Design review: a nanobody against a thermonuclease family protein

The target was a thermonuclease family protein from Alphaproteobacteria, and the sequence used may be one domain of it. The site was a mostly helical patch with adjoining loops, and the binder was a 121-residue nanobody (VHH). All structures and binding changes here came from a computational model assessing predicted interfaces, and none was measured.

Target sequence: MILRLTVLLILTSNASLANDRVTVIDGDTIKYGTTRIRLKEIDAPELGQECKNKTTGFTFDCGEKSKKTLLQLMQSRSIRCKYDARDDKYGRKLGTCFAGELNLNAAMISKGWAVTPDGYPSQYRLLEYGAKEAGRGIWETIFIHPREWRKFKK

Starting nanobody: QVQLVESGGGLVQAGGSLRLSCTASGYTRSIDDMAWYRQAPGKERELVAAIFKGGSTIYADSVKGRFTISRDNTKNTVSLQMDSLKPEDTAVYYCNAAADISDLGYLAMFWGQGTQVTVSS

Backbone model:
Amino acid sequence: MILRLTVLLILTSNASLANDRVTVIDGDTIKYGTTRIRLKEIDAPELGQECKNKTTGFTFDCGEKSKKTLLQLMQSRSIRCKYDARDDKYGRKLGTCFAGELNLNAAMISKGWAVTPDGYPSQYRLLEYGAKEAGRGIWETIFIHPREWRKFKK
Amino acid sequence: QVQLVESGGGLVQAGGSLRLSCTASGYTRSIDDMAWYRQAPGKERELVAAIFKGGSTIYADSVKGRFTISRDNTKNTVSLQMDSLKPEDTAVYYCNAAADISDLGYLAMFWGQGTQVTVSS
């Protein structure tokens, strides 16, 4: 009795999309492999931070919306980051990240799902004021600046 | 590929005037938003003035009433008229533009190489 062993070639679908090792934590933080990266010069609403739409009056989690926006900008594009020499006090890399040619830090500001840090000069100020002028993202809402919201911690 | 070219910088005495100009080339559609930044020695680059697609403007507090930003959309040109100049206005001035160059609904940002403005006392 001859047992025919059929070798099943398992084609692993580990032909990963460029984003396979990238996790979006929130609107200004990603994880690439084991490395946490803070998108420098932007400040996104925190997860659980609420905003109120000026037109509809509905309250929503604008931190989750910001996170989803960053996911959408990344899509299936390759992600690369340029880092500062020093980590922040939490051990995160501070960086400017790109999805293909798209500067993700700038795009989050331009779409209105992040703001520039309060009280500092910023290269993204034109984009932020443009988003505010057009009422994009959180600029169509009543919101607390993420830095101020963190101070009020529930 | 969008390129921004500044002109009009130079040396001027305090109380004098200069007019900076910046033209965007390599782009056939209208630029959305345009601005001037400046960077003095040892300082970070800061926004001086911006003009938006709809024509509204903003100015840094330090230049209000002295500087005027304007644009010519037919030439994709932004200008900065600088009057009553002070030594504190001494800096490299950079043109900055934001334009929707893709179908993704976000604005890409472009910089000029800068033009030196020096105000002597």

Residues are numbered sequentially along each chain, not by an antibody scheme. At the start, the nanobody's CDR1, CDR2 and framework covered the target from Pro121 to Glu133, while CDR3 also reached toward the target's Leu102, Ser110 and Lys111. Each step mutated the best design so far, called the parent. Mutations always refer to the nanobody.

Step 1. Asparagine in place of Asp33, valine in place of Ala35 and tyrosine in place of Phe52 made predicted binding far worse. In the parent, CDR1 residues Asp33 and Ala35 rested against the target's Leu126, while Phe52 in CDR2 covered its Tyr129, Gly130 and Glu133. The variant could not be placed reliably on the target. It had lost a charge and gained bulk at two positions, but no single change could be blamed, and all three were dropped.

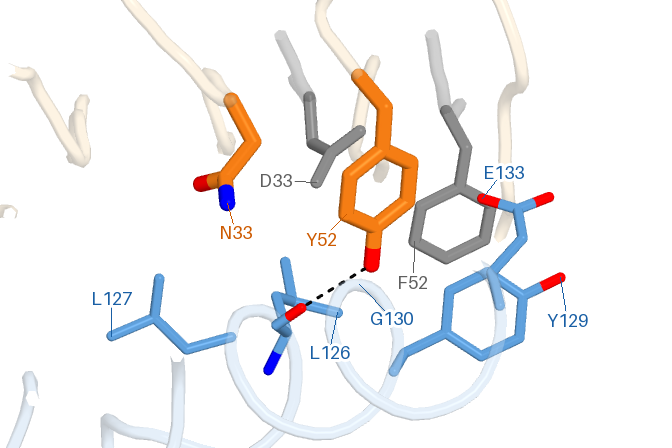
Tyrosine in place of Phe52 and asparagine in place of Asp33 near the target's Leu126, Tyr129 and Glu133, with old side chains gray, new ones orange and target residues blue. Throughout, dashed lines are the polar contacts of just the one model drawn; some don't hold up in repeat predictions, and the text doesn't count them.

Step 2. The variant with proline in place of Leu107, in CDR3, was predicted to bind more weakly. The leucine's backbone had hydrogen-bonded to the target's Ser110, whereas proline only lay against the target's Ala107 and Ser110. Elsewhere, the nanobody's Ala98 reached the target's Leu126, and its Tyr106 formed a hydrogen bond to the target's Arg77. These gains may not have made up for the lost backbone bond. The parent was kept.

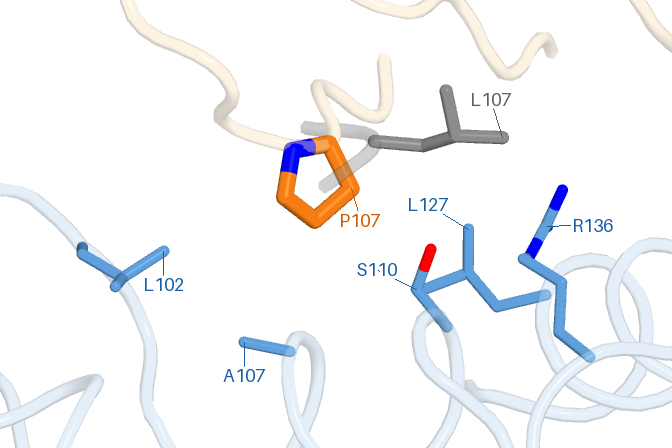
Proline in place of Leu107, with the target's Ala107, Ser110 and Leu127.

Step 3. The form with leucine in place of Met34, tryptophan in place of Ala35 and isoleucine in place of Phe52 performed far worse than the parent in the model. Met34 in CDR1 had only grazed the target's Leu126, Ala35 had sat against it, and Phe52 had lain over the same helix. No dependable complex emerged. Tryptophan may have been too large for an alanine's space, although the combination could not establish that. None was retained.

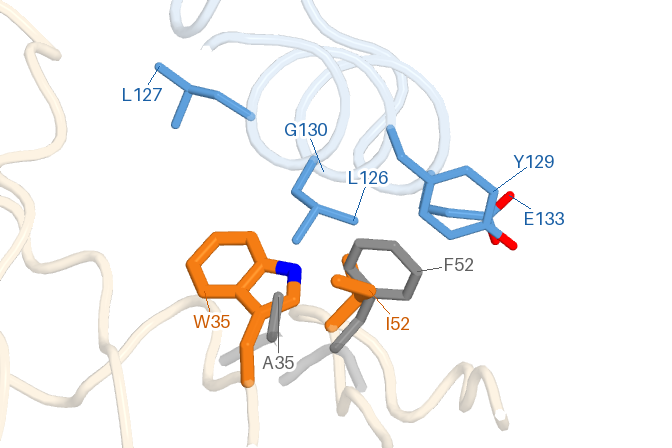
Isoleucine in place of Phe52 and tryptophan in place of Ala35, near the target's Leu126, Tyr129 and Glu133.

Step 4. With isoleucine in place of Asn96, predicted binding weakened sharply. This asparagine, at the base of CDR3, had contacted the target's Leu126. A hydrophobic replacement might seem a natural partner for leucine, yet the model found no convincing placement for the variant. Isoleucine branches close to the backbone and may have fitted poorly there. Asn96 stayed.

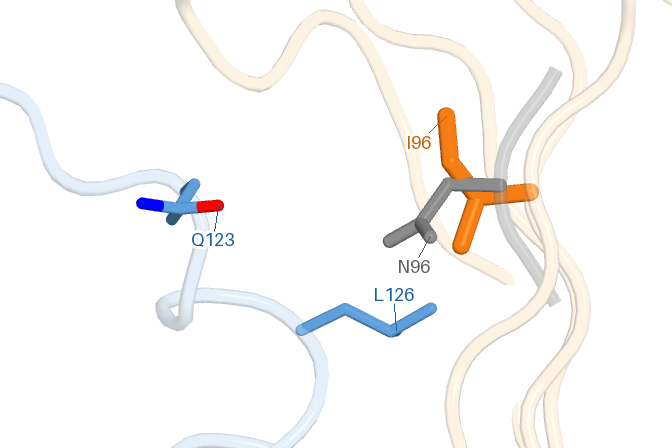
Isoleucine in place of Asn96, beside the target's Gln123 and Leu126.

Step 5. Putting leucine in place of Ala50 made the nanobody a much looser predicted partner. The CDR2 alanine had made only marginal contact with the target's Leu126. Enlarging it left the binding arrangement uncertain, so there were no new contacts to interpret. The apparent gap may have been a poor fit for leucine, and alanine was kept.

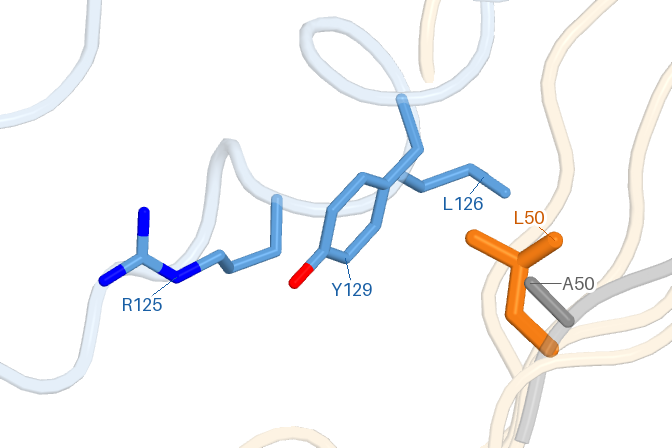
Leucine in place of Ala50, near the target's Arg125, Leu126 and Tyr129.

Step 6. When it came to leucine in place of Phe52, predicted binding got far better. The aromatic ring had contacted the target's Tyr129, Gly130 and Glu133, and leucine kept Tyr129 and Glu133 while giving up Gly130. No added contact accounted for the gain. Possibly the smaller, flexible hydrophobic side chain let CDR2 settle more comfortably against the helix. This design became the parent.

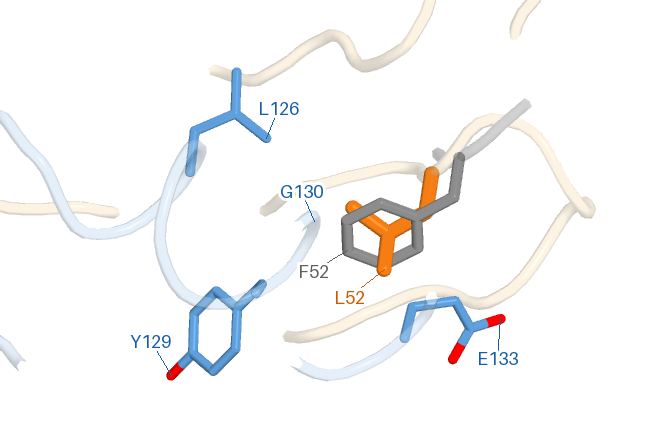
Leucine in place of Phe52, facing the target's Tyr129, Gly130 and Glu133.

Step 7. The variant with valine in place of Ile58 was predicted to bind about as well as the parent. Both side chains at this CDR2 position leaned on the target's Tyr129, so isoleucine's extra carbon appeared to contribute little. The mutation was not adopted.

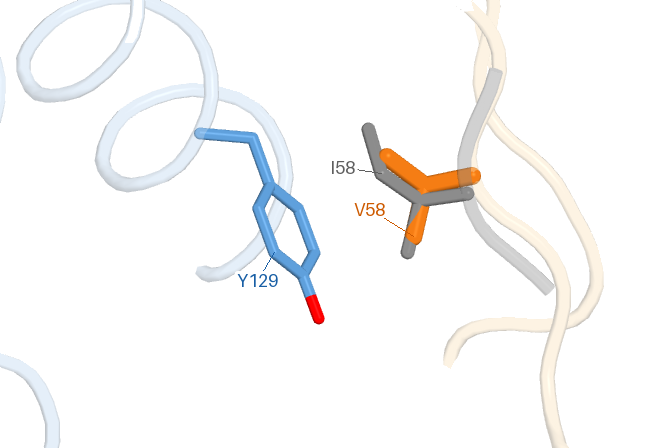
Valine in place of Ile58, against the target's Tyr129.

Step 8. The form with leucine in place of Ile58 performed on a par with the parent in the model. Leucine still met the target's Tyr129, but its neighbours shifted. The nanobody's Ala50 gained contact with that tyrosine, its Thr57 made a backbone hydrogen bond to it, and its Leu52 reached the target's Gly130. Meanwhile, framework Leu47 left Tyr129, and the nanobody's Ser56 lost its hydrogen bond to the target's Glu133. Gains and losses apparently cancelled, and Ile58 remained.

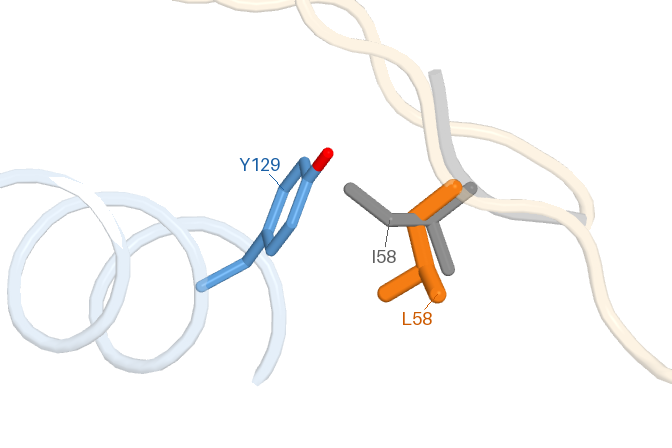
Leucine in place of Ile58, against the target's Tyr129.

Step 9. With glutamate in place of Asp33, predicted binding held steady. The longer side chain preserved both the negative charge and the contact with the target's Leu126. The position evidently had room for an extra methylene but gained nothing from it, so aspartate was kept.

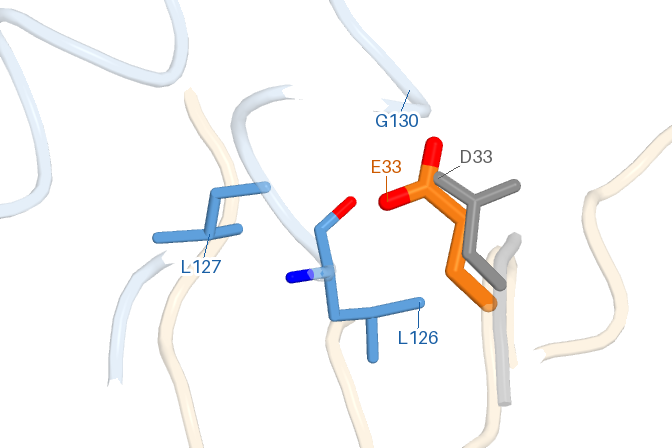
Glutamate in place of Asp33, near the target's Leu126, Leu127 and Gly130.

Step 10. Introducing threonine in place of Ser56 left the nanobody an essentially unchanged partner in the prediction. Either residue offered a hydroxyl from CDR2 to hydrogen-bond with the target's Glu133, and the added methyl made no new contact. The parent stood.

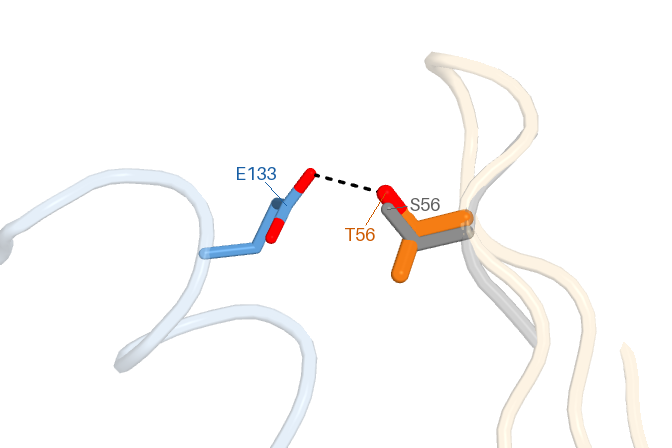
Threonine in place of Ser56, opposite the target's Glu133.

Step 11. As for leucine in place of Tyr106, predicted binding stayed about where it was. In this parent the CDR3 tyrosine lay against the target's Leu73, Leu102 and Lys111, and leucine reached the same residues. That suggested the patch mainly needed nonpolar bulk, with little dependence on the ring or hydroxyl. Tyrosine was retained.

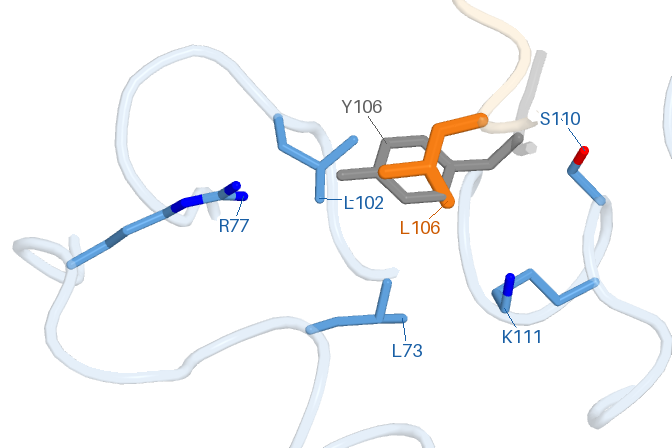
Leucine in place of Tyr106, among the target's Leu73, Leu102 and Lys111.

Step 12. All told, the variant with arginine in place of Ser56, tyrosine in place of Ile58 and isoleucine in place of Ala108 was predicted to bind more strongly. Arginine replaced the serine's hydrogen bond to the target's Glu133 with a salt bridge. The new tyrosine kept the contact with the target's Tyr129, which the nanobody's Ala50 now also touched. Position 108 in CDR3 had no persistent target contact before or after. Charge pairing and aromatic packing were both plausible contributors, but no mutation was tested alone. All three were carried forward.

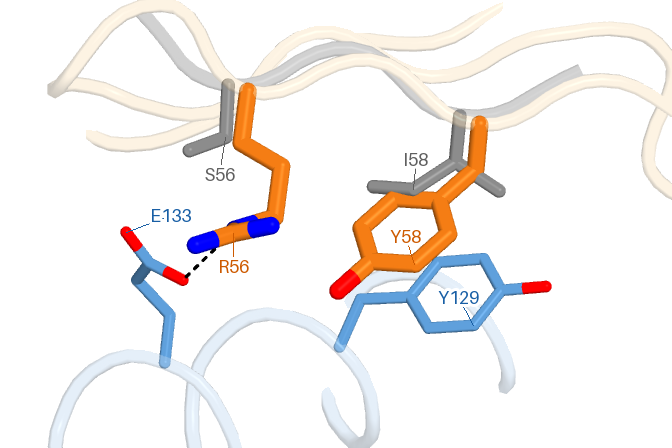
Arginine in place of Ser56 and tyrosine in place of Ile58, with the target's Tyr129 and Glu133.

Step 13. The form with isoleucine in place of Asp33 fared far worse than the parent in the model. Aspartate had bordered the target's Leu126, and without it no reliable complex was obtained. Since glutamate had been tolerated, the acidic group may have mattered, or isoleucine's branching may have disturbed CDR1. The contacts did not settle which, and the mutation was dropped.

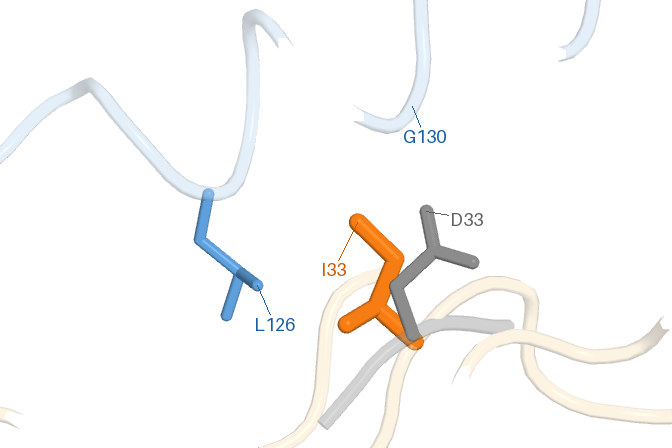
Isoleucine in place of Asp33, near the target's Leu126 and Gly130.

Step 14. With isoleucine in place of Ala50, threonine in place of Leu104 and alanine in place of Gly105, predicted binding weakened. Ile50 kept the contact with the target's Tyr129 and added its Leu126. In CDR3, Thr104 made a backbone hydrogen bond to the target's Lys111, which leucine had only brushed, and position 105 stayed at the fringe of the target's Ser110, Lys111 and Arg136. The nanobody's Arg56 gained packing against the target's Glu133, but framework Leu47 lost the target's Tyr129. Crowding at position 50 would agree with step 5, though that mutation was not isolated here. The parent was kept.

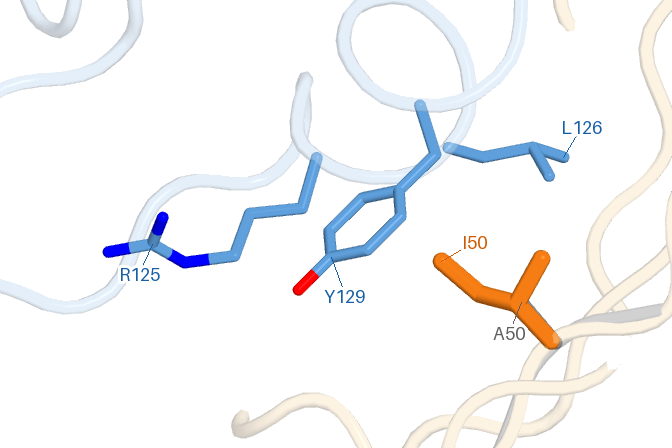
Isoleucine in place of Ala50, near the target's Arg125, Leu126 and Tyr129.

Step 15. Engineering in leucine in place of Asp33, valine in place of Leu52 and phenylalanine in place of Tyr106 gave a much looser predicted partner. Leu33 kept the target's Leu126 and added its Gly130. Val52 held the target's Tyr129 but no longer reached Glu133, and Phe106 kept the target's Leu102 and Lys111 while losing Leu73 and Ser110. The nanobody's Arg56 and Leu107 gained packing against the target's Glu133 and Leu127 respectively, while framework Leu47 again left Tyr129. Removing the acid at position 33 and shortening two side chains could each have contributed. None was kept.

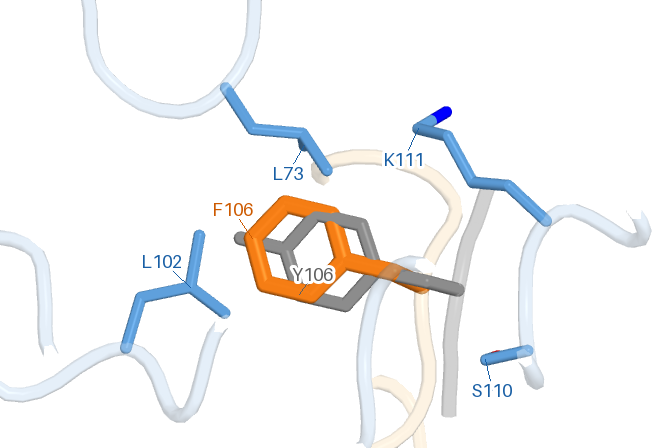
Phenylalanine in place of Tyr106, with the target's Leu73, Leu102, Ser110 and Lys111.

Step 16. When proline in place of Leu107 was tried on the current parent, predicted binding got better. Unlike in step 2, the backbone hydrogen bond to the target's Ser110 survived, presumably through the carbonyl, since proline has no amide hydrogen. The nanobody's Tyr106 gained the target's Ala107 and lost its Leu102, while Arg56 added packing against the target's Glu133. Proline may have stiffened CDR3 in a useful shape. Its neighbour was now Ile108, but CDR2 had changed too, so the cause of the reversal remained uncertain. The mutation was retained.

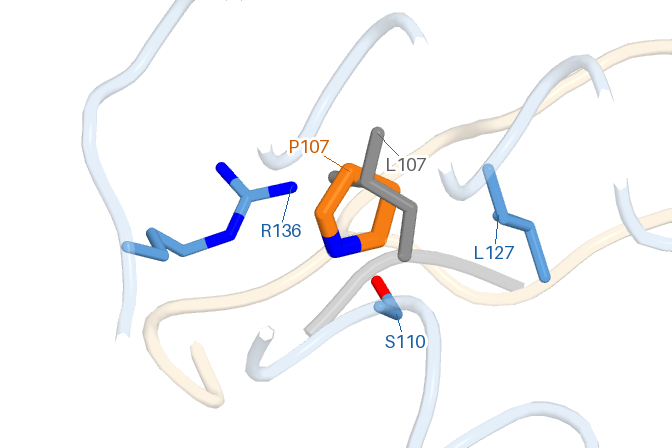
Proline in place of Leu107, with the target's Ser110, Leu127 and Arg136.

The design from step 16 was the best overall, with a confidently modelled interface and far better predicted binding than the start. Its new residues were Leu52, Arg56, Tyr58, Pro107 and Ile108.

Final nanobody: QVQLVESGGGLVQAGGSLRLSCTASGYTRSIDDMAWYRQAPGKERELVAAILKGGRTYYADSVKGRFTISRDNTKNTVSLQMDSLKPEDTAVYYCNAAADISDLGYPIMFWGQGTQVTVSS

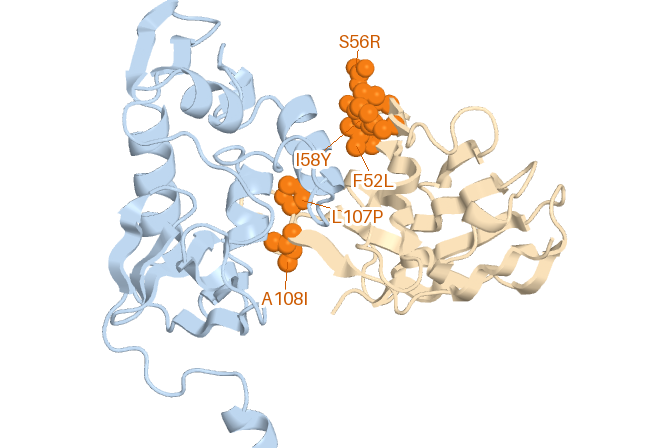
The final complex, with the target pale blue, the nanobody pale orange and side chains that differ from the start shown as orange spheres.

The predictions favored a binder that closely fitted the target's helix from Arg125 to Glu133. Around the target's Leu126, that meant an acidic residue at nanobody position 33, with Ala35 and Asn96 left alone. Framework Tyr37 hydrogen-bonded to the target backbone at Gln123, Arg125 and Leu126, while the nanobody's Glu44, Met109 and Trp111 covered the target's Pro121, Gln123, Tyr124 and Leu127. None of those four binder residues was varied.

At the target's Tyr129, the predictions favored leucine at position 52, the clearest single gain, alongside Leu47, a small Ala50 and an aliphatic or aromatic residue at 58. The target's Glu133 suited a hydrogen-bond donor at 56, with arginine in the best design. Near the target's Ser110 and Lys111, the model favored nonpolar bulk at 106 and an intact backbone hydrogen bond from 107, with proline helping only when that bond persisted.

The changes to avoid, on these predictions, were loss of the acid at 33, isoleucine at 96, and larger side chains at 50 or, less certainly, 35. Adding hydrophobic bulk beside the target's Leu126 never improved predicted binding.